User: The target is a DUF4148 domain-containing protein from Pseudomonadota.

Target sequence: MKIKTLSILLCTILVTNIARADELHDKAMAATHDLQRAIDEMHVIQQEHGGEFGGHMARAEQLARQAEQERKVALEYYRAGHPGWQ

Starting minibinder: WIPIVLKLQDITKSAADGKISLKTGISQLKSIRSYLLRMRKSLRKEKKAVEKNKKKNENAMDDMFKISIRIRQANMIIGGAEILIAALKAA

The predicted pose of the binder on its target:
Amino acid sequence: MKIKTLSILLCTILVTNIARADELHDKAMAATHDLQRAIDEMHVIQQEHGGEFGGHMARAEQLARQAEQERKVALEYYRAGHPGWQ
Amino acid sequence: WIPIVLKLQDITKSAADGKISLKTGISQLKSIRSYLLRMRKSLRKEKKAVEKNKKKNENAMDDMFKISIRIRQANMIIGGAEILIAALKAA
């Protein structure tokens, strides 16, 4: 294999995989931000209008906080499955 | 990271085209590899610091995930640099 061809192929693979890793990170962070913002808004609604939703807003916040915890576990599971990241 | 990958490619192509000597190309690739190793060391130190503060930092898992992705990217580029160095040495 010619050295120039090797350099092009290798660097294309590197750029592609770097971009894929960036996309995963960006989406994971967007999910974090969106979920935390939703939790914060539901909490504010309850502080201002607490009894007006029949307890359903409180229940929705509880479920969202559980989802946030599970999301963090999912990130740790993914990290643990890729030991080369250490 | 992408500009660094493109620089590795440019150095290797320049050495292959004879625009710089193979020895000069190897030296420049090794210099970039050394930089990447220092960056990886800094990232590992940052990750350890985040881990030590995880009880106080509700975002510790997110921060560690981010840093781990960056360490993975650094490792891929370091491996790429090593492959290119070996290729120029064999030429």

Expert: All structures and binding effects here are computed predictions that only experiments could confirm.

User: What does p.Val5Tyr do to the binder?

Expert: It is predicted to be very harmful. Val5, on the binder's first helix, rests against target Cys11, Leu14 and Val15. A tyrosine ring may be too large for this nonpolar patch, but the mutant cannot be placed reliably on the target, so its contacts are unknown. The starting design remains the parent.

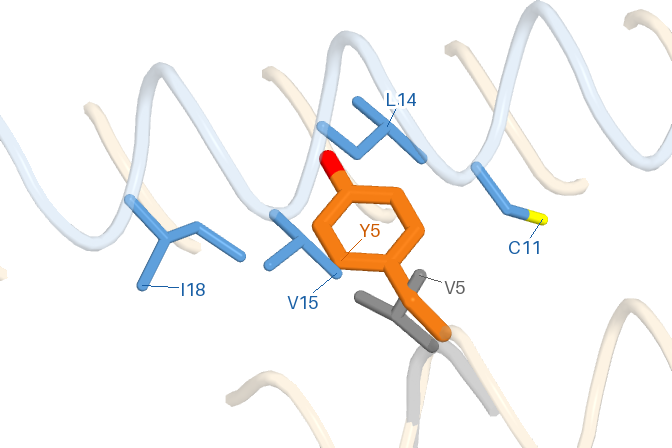
The p.Val5Tyr mutant laid onto the parent's pose, with the old side chain gray, the new one orange, and target Cys11, Leu14, Val15 and Ile18 blue. Throughout, dashed lines are the polar contacts of just the one model drawn; the text follows the consensus of the predictions, so the two can differ.

User: How about p.Arg72Gly?

Expert: This mutant is far superior by the score and becomes the parent. Arg72, on the binder's third helix, lies against target Trp85, which glycine hardly reaches. Binder Ser68 also loses contact with that tryptophan, but binder Arg44 gains a hydrogen bond to the backbone of target Gly84, and both Arg44 and binder Lys47 settle against target Gln86. Removing the long side chain may let the target's terminal loop fit more comfortably.

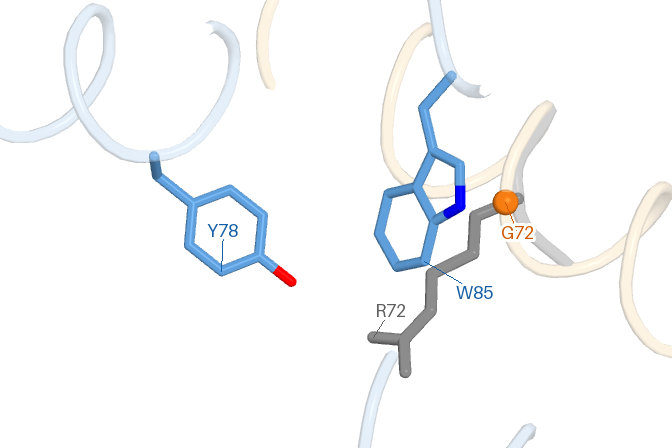
The p.Arg72Gly site with target Tyr78 and Trp85.

User: What happens with p.Asp17Gln/p.Gln73Ala?

Expert: The pair is predicted to be strongly deleterious and is dropped. Binder Gln17 still touches target Lys4 but lacks the aspartate's salt bridge. Binder Gln73 lies against target Ile18 and Ala21 and hydrogen-bonds to the Ile18 backbone and to target Asp22, whereas alanine only grazes Ile18. Polar links vanish at two sites together, so either loss could be responsible.

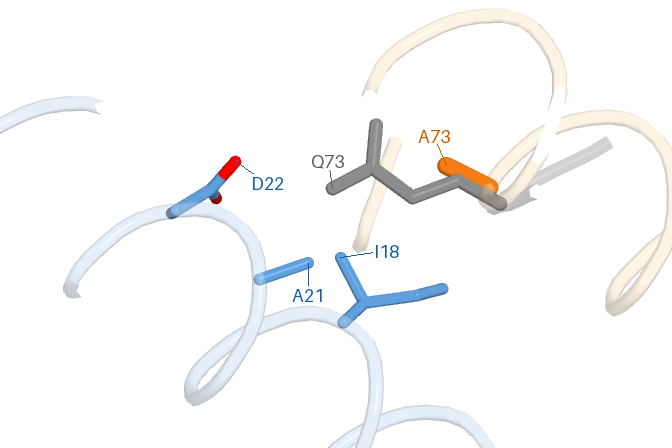
The p.Gln73Ala site with target Ile18, Ala21 and Asp22.

User: And p.Gln9Ala/p.Met64Ile?

Expert: By the score it is inferior, so the parent stays. Binder Gln9 spans target Ser7, Ile8 and Cys11, and alanine is too short to cover them. At binder position 64, isoleucine meets target Arg79 as methionine does. The lost coverage on the first helix is a plausible cause, though neither mutation is tried alone.

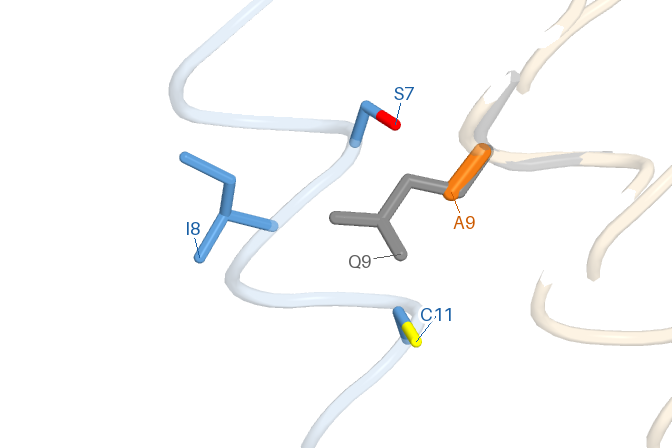
The p.Gln9Ala site with target Ser7, Ile8 and Cys11.

User: How does p.Ile2Leu/p.Thr12Tyr fare?

Expert: It is predicted to be harmful and is not kept. Binder Leu2 loses most of isoleucine's contact with target Val15, while binder Tyr12 keeps threonine's contact with target Ser7 and adds Ile3. Binder Val5, Gln9 and Ala16 each lose a partner too, suggesting that the new shapes disturb how the first helix lies along the target.

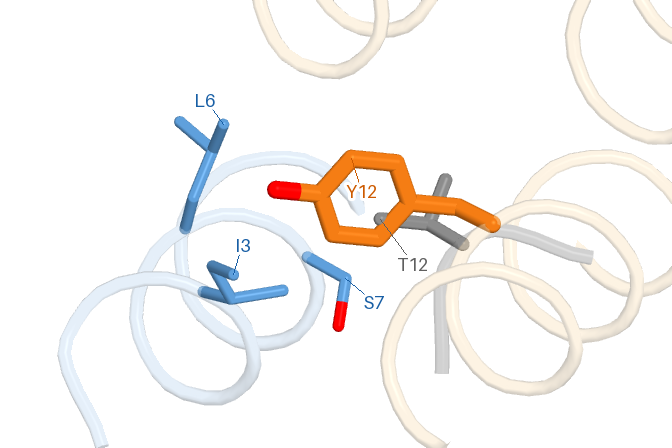
The p.Thr12Tyr site with target Ile3, Leu6 and Ser7.

User: What about p.Gly72Leu?

Expert: This is predicted to be highly deleterious, so glycine stays. Leucine restores contact with target Trp85, but binder Arg44 loses its hydrogen bond to target Gly84, and binder Lys47 and Met64 no longer nestle against target Gln86 and Arg79, respectively. Since leucine and arginine both fare much worse than glycine, the trouble is probably bulk more than charge.

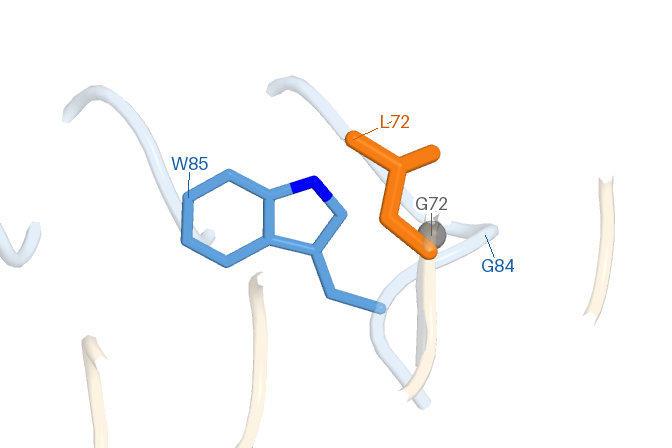
The p.Gly72Leu site with target Gly84 and Trp85.

User: What comes of p.Lys13Glu/p.Lys66Thr?

Expert: The combination is predicted to be beneficial, and both mutations enter the parent. Binder Lys13 scarcely reaches target Lys4 and Ser7, whereas Glu13 lies against Lys4. Opposite charges may help there, although no salt bridge appears. On the binder's third helix, Thr66 keeps lysine's contact with target His25 and adds a hydrogen bond to it. Either change could supply the gain.

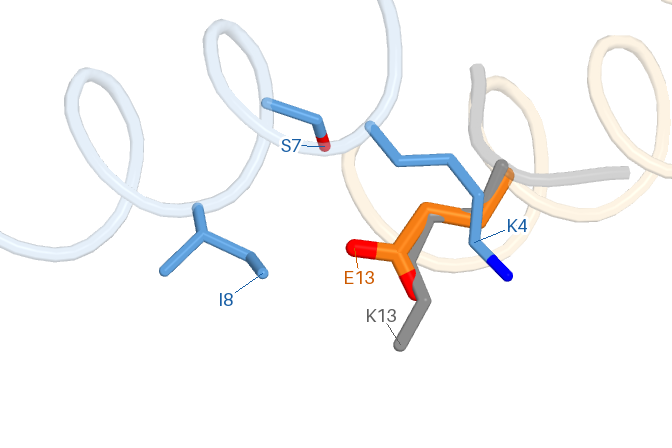
The p.Lys13Glu site with target Lys4, Ser7 and Ile8.

User: And p.Val5Leu/p.Lys47Leu?

Expert: It is superior by the score and becomes the parent. Binder Leu5 keeps target Leu14 and Val15 while trading Cys11 for Ile18, so it stays on a nonpolar surface. On the binder's second helix, Leu47 gives up lysine's hydrogen bond to target Gln86 but still leans on that residue, and it removes a positive charge close to target Arg79. Less repulsion, better hydrophobic fit or both could explain the result.

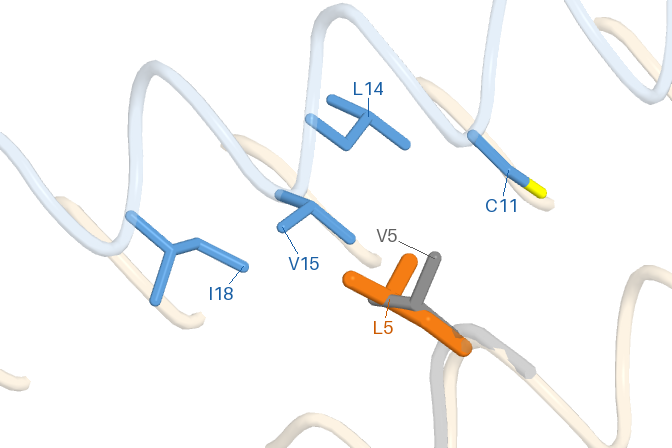
The p.Val5Leu site with target Cys11, Leu14, Val15 and Ile18.

User: What does p.Leu5Val/p.Gln9Leu do?

Expert: It is predicted to be neutral, leaving the parent unchanged. Binder Val5 shifts back from target Ile18 to Cys11. Binder Leu9 covers target Ser7, Ile8 and Cys11, where this parent's glutamine meets only Cys11. Perhaps valine and leucine serve about equally at position 5, or perhaps Leu9 offsets a loss there.

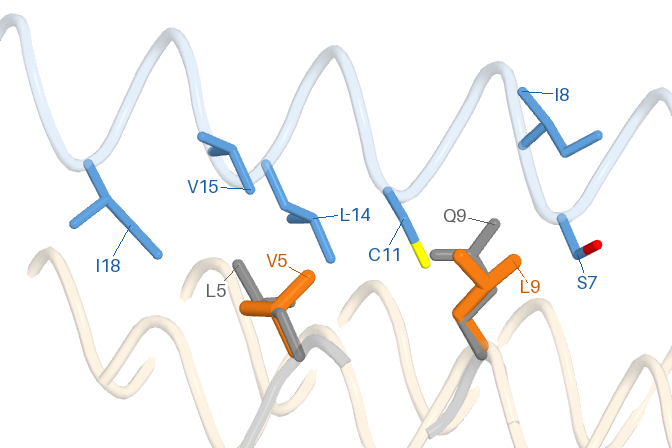
The p.Leu5Val/p.Gln9Leu sites with target Ser7, Ile8, Cys11, Leu14, Val15 and Ile18.

User: How about p.Arg44Ser/p.Gly80Trp?

Expert: This mutant is inferior by the score and is set aside. Binder Ser44 loses arginine's hydrogen bonds to the backbone of target Gly84 and Gln86. Binder Trp80 spreads over target Ser7, Leu10, Cys11 and Leu14, where glycine makes little contact, but binder Ile83 parts from Leu10. The cost could come from releasing the loop, from wedging a large ring between helices, or from both.

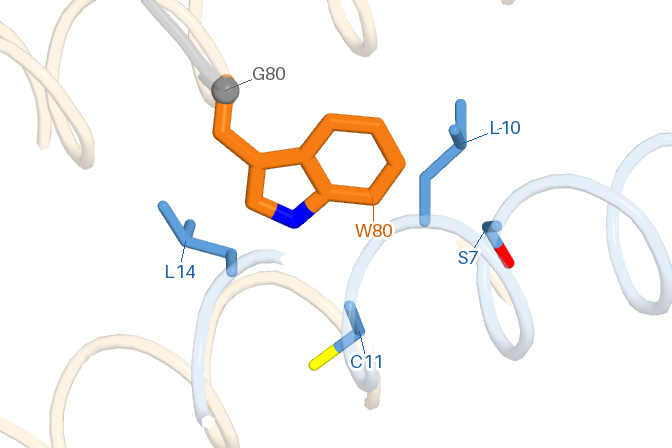
The p.Gly80Trp site with target Ser7, Leu10, Cys11 and Leu14.

User: What is the effect of p.Gln73Val/p.Ile77Phe?

Expert: It is predicted to be deleterious, and the parent stands. Binder Val73 cannot form glutamine's hydrogen bonds to target Asp22 and the Ile18 backbone. Binder Phe77 meets target Ile18 as isoleucine does, but binder Trp1 and Leu5 lose touch with it. Both mutants that replace Gln73 fall behind, which suggests its hydrogen bonds matter, although each carries another mutation.

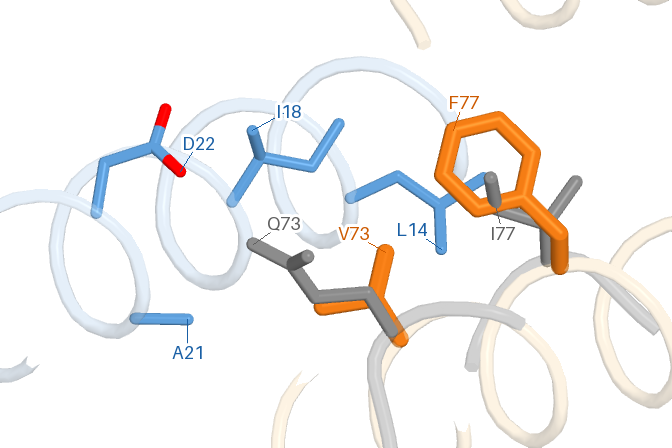
The p.Gln73Val/p.Ile77Phe sites with target Leu14, Ile18, Ala21 and Asp22.

User: And p.Lys7Ser?

Expert: That mutation is predicted to be harmless, but it brings no gain and is not kept. Neither lysine nor serine at this position of the binder's first helix makes a lasting contact with the target, which probably explains the indifference.

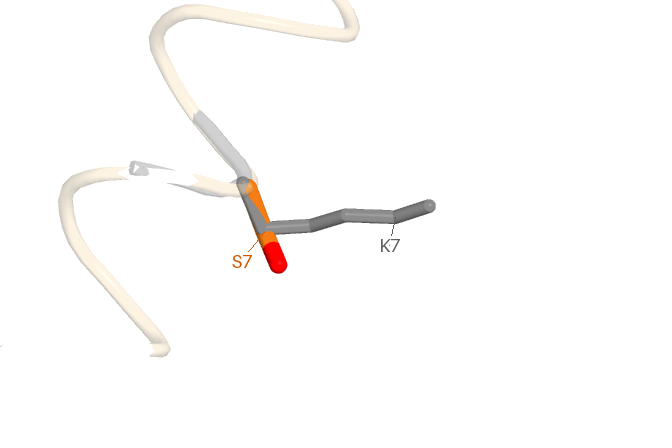
The p.Lys7Ser site, with no target residue near enough to draw.

User: How does p.Ala16Tyr/p.Gly72Phe compare?

Expert: By the score it is inferior to the parent, which stays. Binder Tyr16 keeps alanine's contact with target Ile3 but loses Lys4. Binder Phe72 reaches target Ala21 and Trp85, while binder Arg44 loses its bond to target Gly84 and binder Leu47 separates from target Gln86. This echoes the other large side chains at position 72, though Tyr16 may contribute.

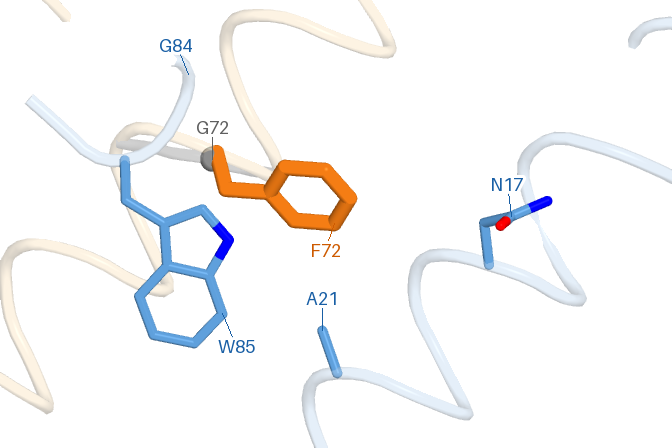
The p.Gly72Phe site with target Asn17, Ala21, Gly84 and Trp85.

User: What about p.Met64Arg/p.Ser68Asp?

Expert: The pair is predicted to be very harmful and is discarded. Binder Arg64 forms a salt bridge with target Glu76 but puts a positive charge beside target Arg79, where methionine offers uncharged contact. Binder Asp68 forms a salt bridge with Arg79, yet loses serine's contact with target Trp85 and the hydrogen bond to its backbone. Repulsion, the lost bond and the cost of stripping water from charged groups may outweigh the new ion pairs.

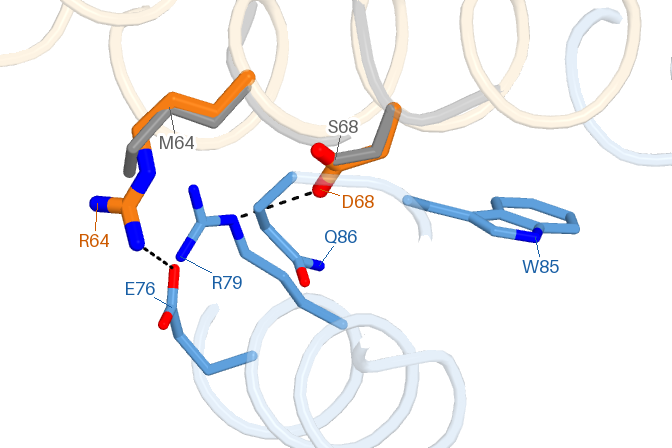
The p.Met64Arg/p.Ser68Asp sites with target Glu76, Arg79, Trp85 and Gln86.

User: And p.Met64Leu/p.Leu88Ile?

Expert: This mutant is level with the parent by the score and does not replace it. Binder Leu64 rests against target Arg79 just as methionine does, consistent with a similar nonpolar side chain serving there. Binder Ile88 retains little of leucine's contact with target Ile3, at no evident net cost.

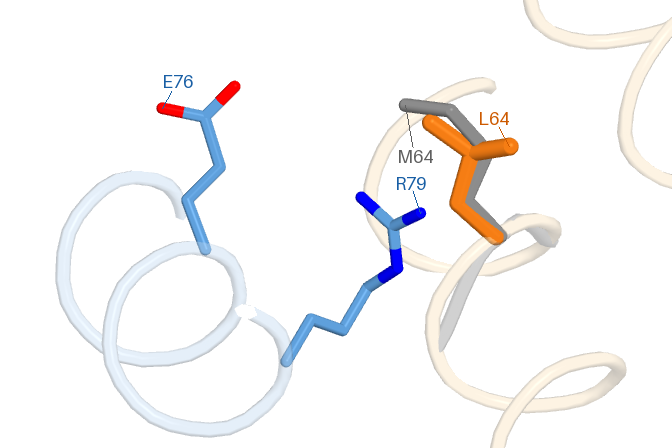
The p.Met64Leu site with target Glu76 and Arg79.

User: What happens with p.Arg70Ser?

Expert: It is predicted to be neutral, so the parent keeps Arg70. That arginine forms a salt bridge with target Asp22, while serine has no stable partner. The bridge may be worth little, as is common for exposed ion pairs, or new contacts from binder Ile2 and Met76 to target Ile18 may compensate.

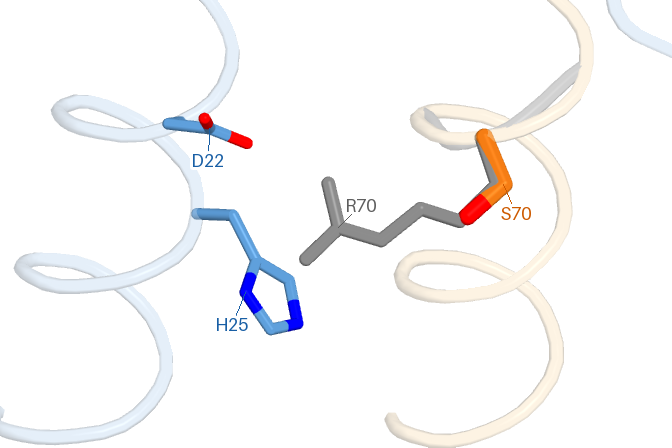
The p.Arg70Ser site with target Asp22 and His25.

User: How about p.Asn59Ser/p.Asn75Ser?

Expert: Together they are predicted to be harmless, with no gain to carry forward. Asn59, in a binder loop, only brushes target Gln36, and serine loses even that. Binder Ser75 gives up asparagine's hydrogen bond to the backbone of target Gly84, so that bond appears dispensable in this setting.

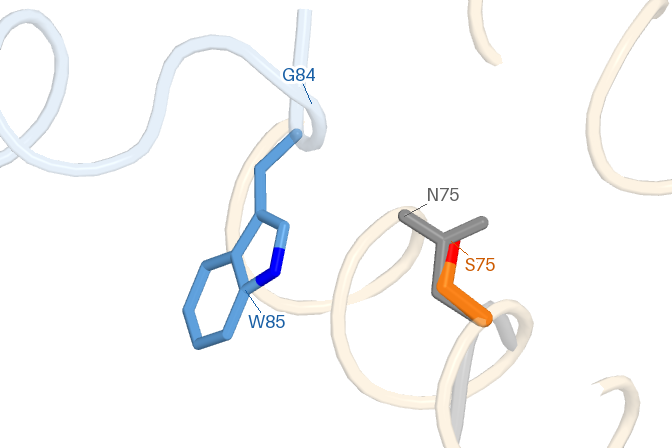
The p.Asn75Ser site with target Gly84 and Trp85.

User: Which design is best overall?

Expert: It is the current parent, p.Val5Leu/p.Lys13Glu/p.Lys47Leu/p.Lys66Thr/p.Arg72Gly, which is far superior to the start by the score and has a confidently predicted interface.

Its sequence: WIPILLKLQDITESAADGKISLKTGISQLKSIRSYLLRMRKSLRKELKAVEKNKKKNENAMDDMFTISIRIGQANMIIGGAEILIAALKAA

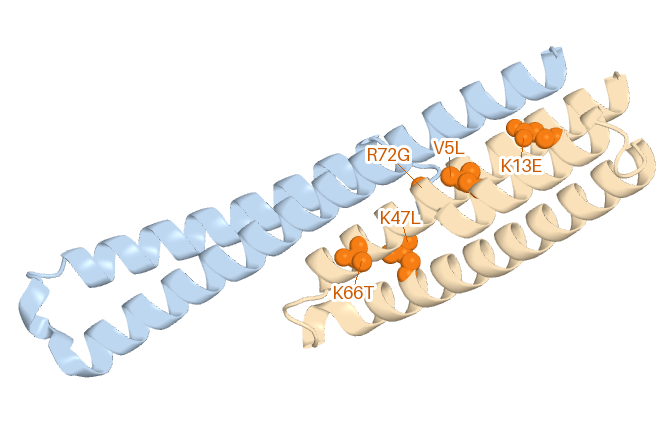
The whole final complex, with the target pale blue, the binder pale orange and side chains that differ from the start as orange spheres.

User: What does this target want from a binder?

Expert: The predictions favor nonpolar side chains along the target's hydrophobic stretch from Ile3 to Ile18, supplied by binder residues including Trp1, Ile2, Leu5, Ile77, Ile83 and Leu84. Position 5 accepts leucine or valine, and tyrosine is best avoided. Near target Lys4, the best design carries acidic Glu13 and Asp17.

On the binder's third helix, Phe65 sits among target Leu24, Ala28, Leu75 and Tyr78, and binder Asp62 pairs with target Arg71, though neither is varied. Paired mutations point toward binder Gln73, Ser68 and Thr66 for hydrogen bonding, and toward uncharged residues at binder positions 47 and 64, near target Arg79.

The clearest predicted preference is for glycine at binder position 72, which seems to leave room for target Trp85 while binder Arg44 holds the neighboring backbone. The predictions disfavor bulk at position 72, and they suggest avoiding added rings or salt bridges that come at the expense of hydrogen bonds to the target's terminal loop.